The target is the SMI1-KNR4 cell-wall protein from Corynebacterium, possibly just one domain of it.

Target sequence: MINYEDFVGFDGSDFELGGLSPELLAEGFAFAPDWLPQDFKDFFLDYYSWTVNGTEILPPAPAVVWDNAQMHLFDNFREWYPDREDFYPIAKLNGASYLVFHRKSDGQVECGYYDFTDEAWYGGGPYESFEKWAYALLENKRD

Starting antibody Fv, numbered sequentially along each chain: VH: QVQLQESGAEVMKPGASVKISCKATGYTITDSFMEWMKQRPGGGLEYIGEINPKNGKPYYNEKFKGKATFTADTSSNTAYMQLSSLTSEDSAVYYCARGGSLDNYWGQGTTLTVSS VL: DIELTQSPATLSVTPGDSVSLSCRASQSVFPLLHWYQQKSHEPPRLLIKYESTRGSGIPSRFSGSGSGTDFTLSINSVETEDFGMYFCGQEGNNLLTFGGGTKLEIK

A model of the two together, with the target as the first chain:
Amino acid sequence: MINYEDFVGFDGSDFELGGLSPELLAEGFAFAPDWLPQDFKDFFLDYYSWTVNGTEILPPAPAVVWDNAQMHLFDNFREWYPDREDFYPIAKLNGASYLVFHRKSDGQVECGYYDFTDEAWYGGGPYESFEKWAYALLENKRD
Amino acid sequence: QVQLQESGAEVMKPGASVKISCKATGYTITDSFMEWMKQRPGGGLEYIGEINPKNGKPYYNEKFKGKATFTADTSSNTAYMQLSSLTSEDSAVYYCARGGSLDNYWGQGTTLTVSS
Amino acid sequence: DIELTQSPATLSVTPGDSVSLSCRASQSVFPLLHWYQQKSHEPPRLLIKYESTRGSGIPSRFSGSGSGTDFTLSINSVETEDFGMYFCGQEGNNLLTFGGGTKLEIK
Repeated sequence: MINYEDFVGFDGSDFELGGLSPELLAEGFAFAPDWLPQDFKDFFLDYYSWTVNGTEILPPAPAVVWDNAQMHLFDNFREWYPDREDFYPIAKLNGASYLVFHRKSDGQVECGYYDFTDEAWYGGGPYESFEKWAYALLENKRD
Repeated sequence: QVQLQESGAEVMKPGASVKISCKATGYTITDSFMEWMKQRPGGGLEYIGEINPKNGKPYYNEKFKGKATFTADTSSNTAYMQLSSLTSEDSAVYYCARGGSLDNYWGQGTTLTVSS
Repeated sequence: DIELTQSPATLSVTPGDSVSLSCRASQSVFPLLHWYQQKSHEPPRLLIKYESTRGSGIPSRFSGSGSGTDFTLSINSVETEDFGMYFCGQEGNNLLTFGGGTKLEIK
């Protein structure tokens, strides 16, 4: 469980406190793969968004709350990588680089920075969960 | 072999518009984003933005909104950037790049000189 | 916007010297920091991606390191072909930003 208080003083982190109603959350996640981790879904019950290390983490597109930025991200990703249903783009970086969830063949879901041109992980990943990825950011800053 | 060929150097007067082309060979432009960069004398690099050639949707760095306009022509495998209302501050080398700088496919650069 | 500050602005060295180039970010950007080389009249060339991974074909004398906001490009035993400009860049939120560059020149 990600707690914004653990990130107080982290210069690259800004949580938007609040959260979506369960109804809006369900509407947004209907556009997303059903295998997305529950901790990621639950994150948006407490936070509208999280900007961290120059990346903006948004729920899958409840259009009534945000502009269509995350829906455009997911639609564009599906256009470029229509056969990569094992990935979900959490945020787009530049070019072919994304923060992603990846569902492995054994059904486990990992998280991290992935480059689709290299087909490789970067930034110490993959991590075994969204929470593990998030707290790894604190460890790397303190080095 | 992937190559991006930009149009030739341009000398323009203030207030004019210019259109720089970026023709791709060795791949189909709909396979990747096309990005545009500006480099002024003295070496400063700036990201102008990108276009998704599959749907023609651009993203612009806020600094360049209203200055730059991106288009793509899939039939000629060519991306374009138009710069409007030219001033001397637009004098620079302009690069197109495939999928961003991380895969090392950049055009050769187009030198734009804006002078009265 | 995230600002990248490179230092020094110019390094004058003799071939065979080893050097370090600095890039400081205004906020945490790890691991989304990259290094580029640009020789005269050429486009930039990727040297190091994601803080420490060498790009394809990049000699092992180039290495990257860093954490959080402070990043270093190291060149062990500079060769004559290494003279030119070096930029750091970061790619968060689909907004690629660059440092002002360090000029590596022959002494």

All structures and binding effects here are predictions from modelled interfaces, not measurements.

The first trial changes E to G at position 91 of VL, and I'd call it a winner for predicted binding. The glutamate in CDR-L3 lies against target L93 and N94, whereas glycine makes a backbone-to-backbone hydrogen bond with N94. Removing a charged side chain probably lets the main chain approach. This variant becomes the current lead.

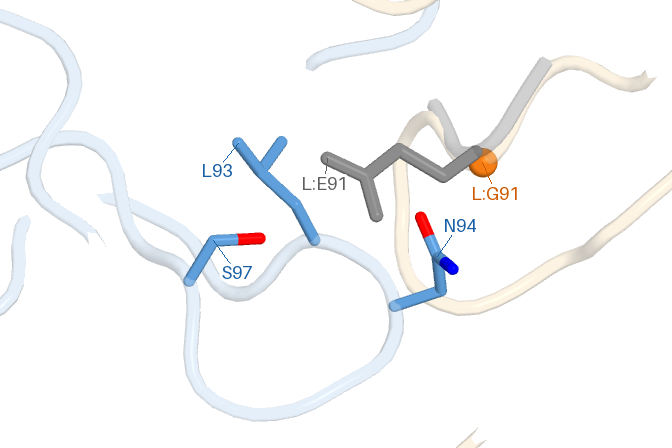
VL E91G beside target L93, N94 and S97, with the old side chain gray, the new one orange and target residues blue. Here and below, any dashes link polar atoms that lie close in one sampled model; the discussion ignores those that don't recur across predictions.

Changing F to S at position 30 of VL renders the binder neither more nor less potent in the prediction. The backbone hydrogen bond from CDR-L1 to target N53 survives. The ring's contacts with target G123 and N140 go, but VL S67 picks up a bond to the N140 backbone, perhaps compensating. The phenylalanine stays.

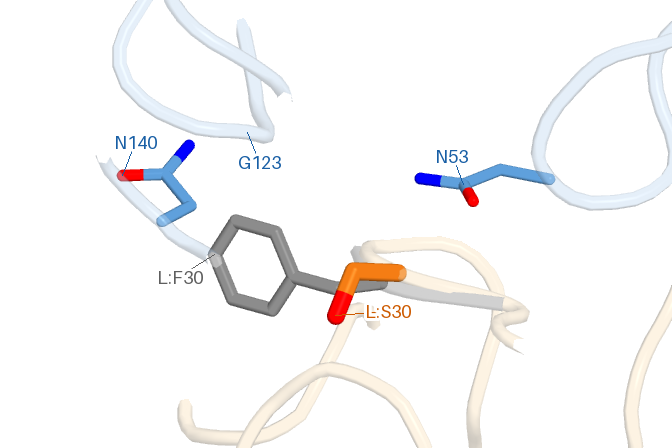
VL F30S with target N53, G123 and N140.

The next trial combines L to Q at position 102 of VH with three VL mutations: S to E at 28, R to L at 54 and N to S at 94. Together they leave the modelled hold on the target tighter than the current lead's.

VH 102, in CDR-H3, goes from grazing target N94, S97 and D115 to resting on D118. VL 28 gives up a hydrogen bond to target N53 and adds packing on D11 and K141, although its carboxylate sits near the like-charged D11. VL 94 exchanges its bonds to target K92 for one to the L93 backbone, and VL 54 makes no lasting contact either way. I can't credit any single mutation, and all four carry forward.

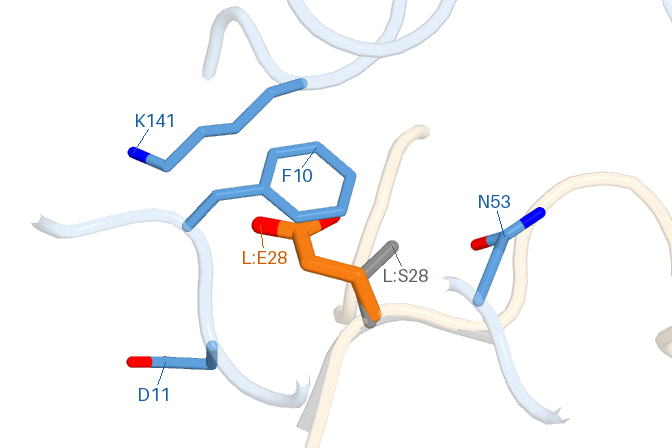
VL S28E with target F10, D11, N53 and K141.

With N to S at position 93 of VL, the predicted interaction is essentially unaffected. A main-chain hydrogen bond to target G54 is replaced by one to target N94, which looks like an even trade. The current lead keeps its asparagine.

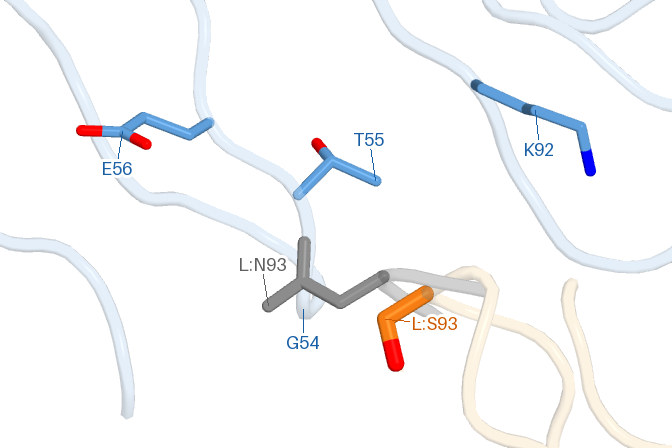
VL N93S with target G54, T55, E56 and K92.

As a variant of the current lead, L to N at position 95 of VL is expected to be a stronger binder. The leucine has no consistent target contact, and the asparagine only brushes target N94. Nearby, however, VL G92 gains a backbone hydrogen bond to target T55, and VL N93 now bonds to the backbones of both G54 and N94. VL E28 also loses its close charge opposition with target D11. I suspect an indirect benefit through the conformation of CDR-L3. This becomes the current lead.

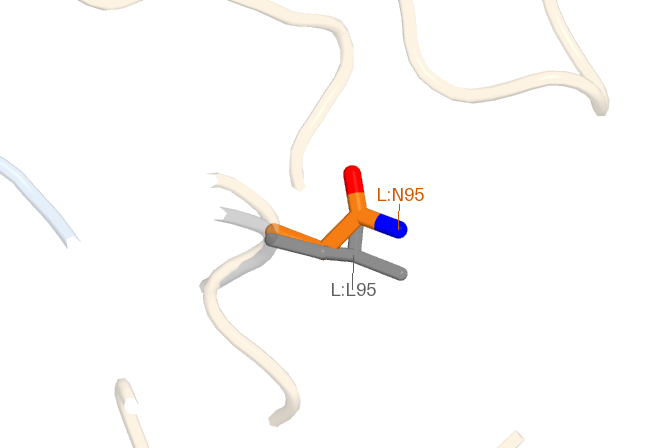
VL L95N, with no target residue close enough to draw.

I'd call L to F at position 32 of VL a heavy loser for predicted binding. Both side chains pack against target L93 and Y113, so the contacts don't explain the drop. The rigid, bulkier ring may fit this hydrophobic patch less well, and leucine stays.

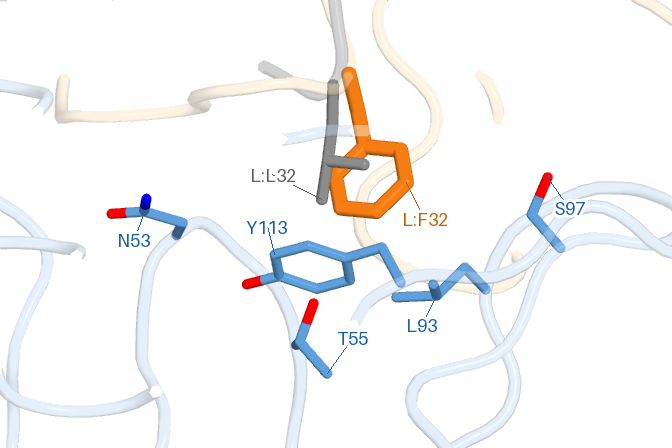
VL L32F with target N53, T55, L93, S97 and Y113.

Changing L to V at position 96 of VL renders the binder much less potent in the model. Valine still touches target N94, but the bonds from VL G92 and N93 to target T55, G54 and N94 disappear. A shorter, beta-branched side chain may fail to support the CDR-L3 arrangement. The mutation is dropped.

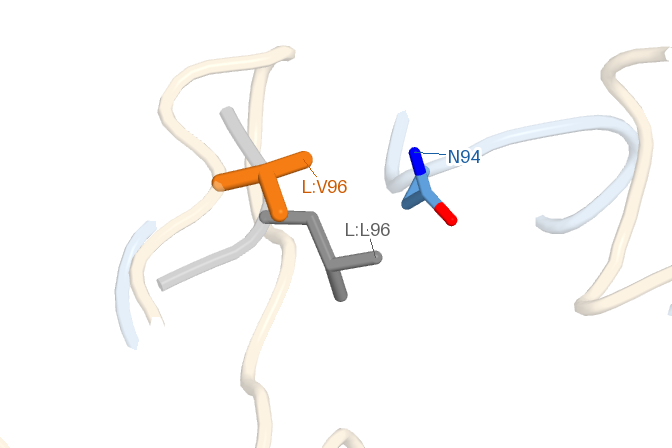
VL L96V with target N94.

Going from N to Q at position 93 of VL leaves the computed hold looser than the current lead's. Glutamine still bonds to target G54, and reaches T55 and the E56 backbone, but loses the main-chain bond to N94. The bond from VL G92 to target T55 goes too. Since the smaller serine was tolerated in an earlier background, extra length may be the problem. Asparagine remains.

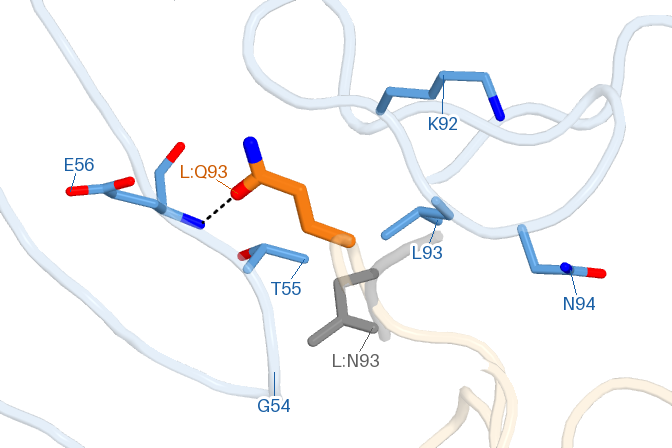
VL N93Q with target G54, T55, E56, K92, L93 and N94.

With P to N at position 31 of VL, the predicted interaction suffers badly. Proline sits against target Y113 and G123, while asparagine merely skims G123. VL Q27 and E28 also let go of target D11, and new VH hydrogen bonds to target N76 and E79 don't make up for it. Proline probably supplies both a nonpolar surface and a restraint on CDR-L1, and it is kept.

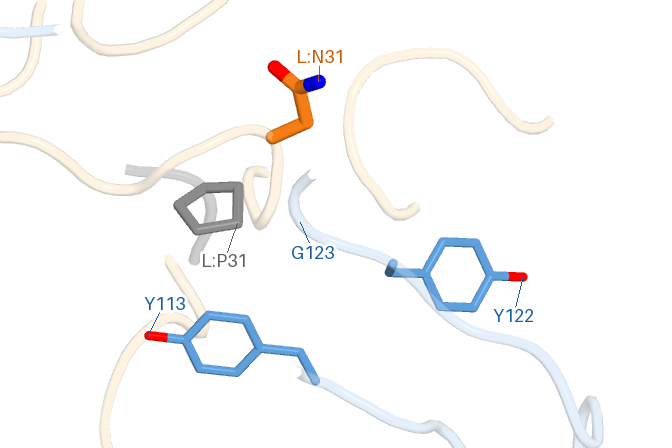
VL P31N with target Y113, Y122 and G123.

The variant with T to R at position 30 of VH is predicted to bind about as well as the current lead. Either residue in this CDR-H1 position hardly reaches target W80, so the added charge appears to have nothing to work on. It isn't adopted.

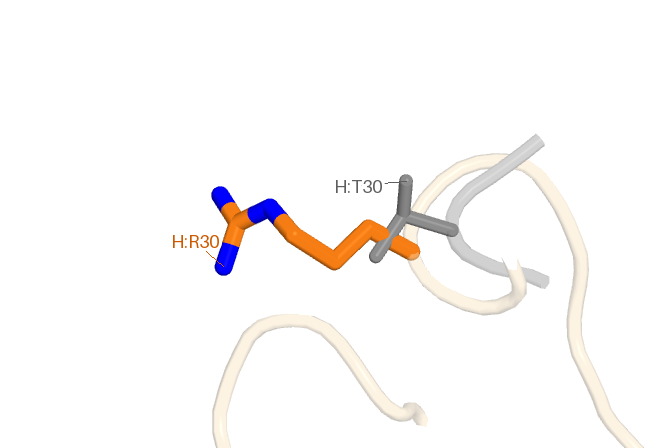
VH T30R, with no target residue near enough to show.

I'd call Y to L at position 50 of VL a big loser in the prediction. This CDR-L2 tyrosine hydrogen-bonds to target S97 and D115 and packs on D115 and Y122. Leucine retains only the Y122 contact, and the bonds from VL G92 and N93 vanish as well. The site seems to need the ring's reach and its hydroxyl, so tyrosine stays.

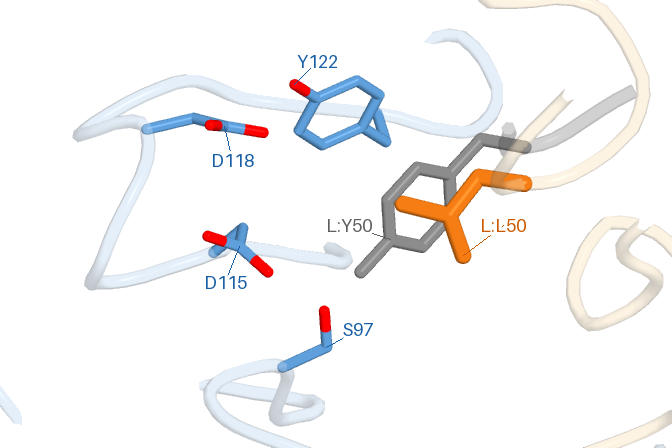
VL Y50L with target S97, D115, D118 and Y122.

Combining T to I at position 30 and K to D at 54 in VH with E to D at 28 and S to A at 94 in VL renders the binder far less potent, as computed. VH K54 lies on target E79 and W80, whereas aspartate loses that packing and puts a negative charge beside E79. The shorter VL D28 keeps target F10 and its backbone bond to D11, but stops packing on D11 and K141. Contacts at the other two positions are unchanged. Charge repulsion is my main suspect, though it isn't isolated, and the set is discarded.

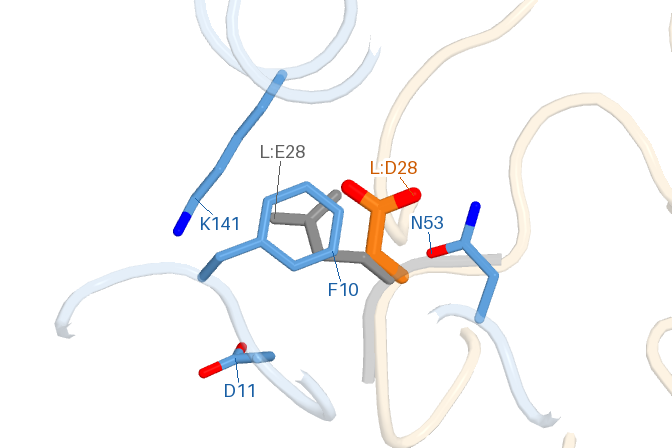
VL E28D with target F10, D11, N53 and K141.

Changing F to Y at position 33 of VH leaves the predicted hold much as it was. The CDR-H1 ring still packs on target W80 and K92, gaining a hydrogen bond to W80 and losing contact with G95. The hydroxyl apparently adds little overall, and phenylalanine is retained.

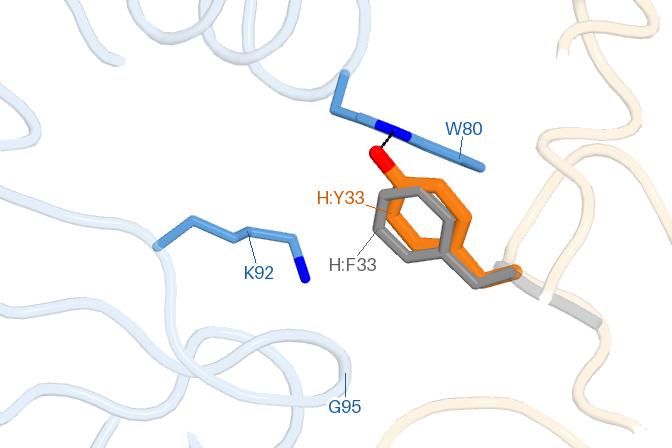
VH F33Y with target W80, K92 and G95.

When E to I at position 35, G to P at 100 and Q to R at 102 in VH join L to H at 32 in VL, the modelled interaction suffers. VH 35 loses its hydrogen bond to target N94, VH P100 settles on G95, and VH 102 has no persistent contact before or after. VL H32 keeps target L93 and Y113 and adds a bond to S97, but the bonds from VL G92 and N93 are lost. The weakened network around target N94 could be responsible, though no single mutation can be blamed. None is kept.

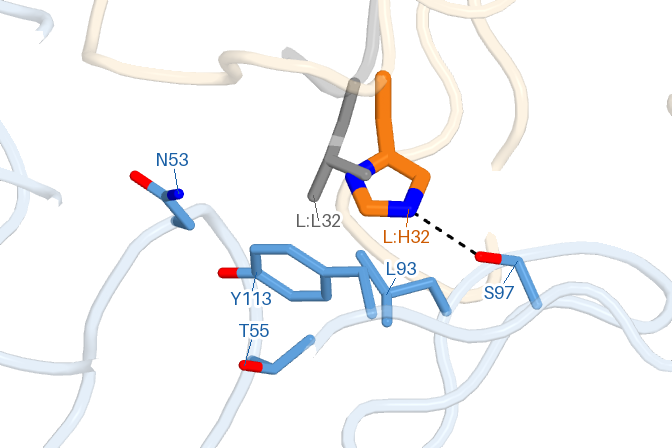
VL L32H with target N53, T55, L93, S97 and Y113.

A VH variant with N to Y at position 52, K to M at 54, N to L at 55 and G to L at 100 is, by prediction, as effective a binder as the current lead. In CDR-H2, Y52 keeps target W80 and adds hydrogen bonds to K92 and the G95 backbone. VH M54 touches W80 but no longer E79, VH L55 swaps a bond to E79 for packing on E79 and W80, and VH L100 only grazes target N94. Neighbouring VH residues gain bonds to target N76 and N94, while VH F33 loses W80 and K92 and VH P53 loses W80. Gains and losses seem to cancel, and the current lead stands.

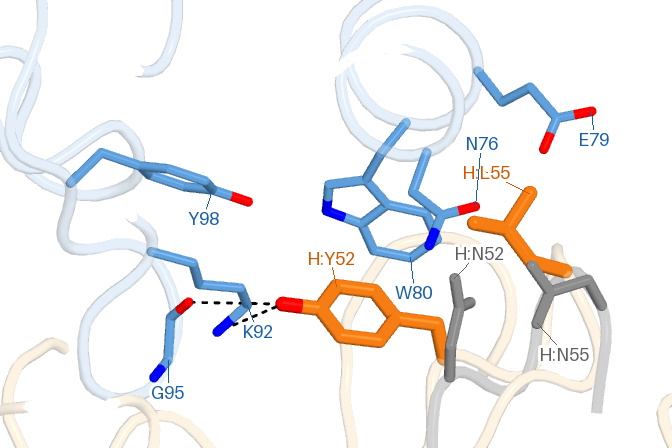
VH N52Y and N55L with target N76, E79, W80, K92, G95 and Y98.

The best design overall comes from the fifth trial and is predicted to bind far better than the start. It carries VH L102Q and VL S28E, R54L, E91G, N94S and L95N.

Final design: VH: QVQLQESGAEVMKPGASVKISCKATGYTITDSFMEWMKQRPGGGLEYIGEINPKNGKPYYNEKFKGKATFTADTSSNTAYMQLSSLTSEDSAVYYCARGGSQDNYWGQGTTLTVSS VL: DIELTQSPATLSVTPGDSVSLSCRASQEVFPLLHWYQQKSHEPPRLLIKYESTLGSGIPSRFSGSGSGTDFTLSINSVETEDFGMYFCGQGGNSNLTFGGGTKLEIK

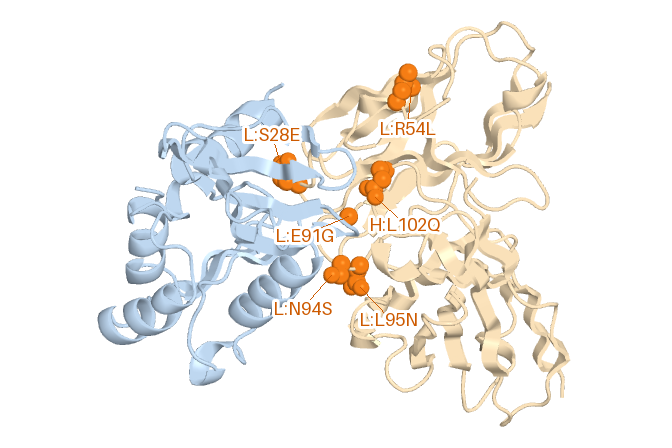
The final complex, with the target pale blue, the binder pale orange and side chains that differ from the start as orange spheres.

For this target, the predictions favor a CDR-L3 that can hydrogen-bond, largely through its main chain, to target G54, T55 and N94. That means glycine at VL 91, a short polar residue at 93, asparagine at 95 and leucine at 96. They also favor VL P31 and L32 over the patch formed by target L93, Y113 and G123, and VL Y50 bridging target S97, D115 and Y122.

On VH, an aromatic ring at 33 and CDR-H2 cover target W80, with some freedom in side-chain choice. Bonds from VH E35 to target N94, VH E50 to K92 and VL K49 to D118 complete the modelled interface, though none is tested alone. The predictions argue against phenylalanine at VL 32, glutamine at 93, valine at 96 and giving up the proline at 31 or the tyrosine at 50. More tentatively, they discourage an acidic residue at VH 54 beside target E79.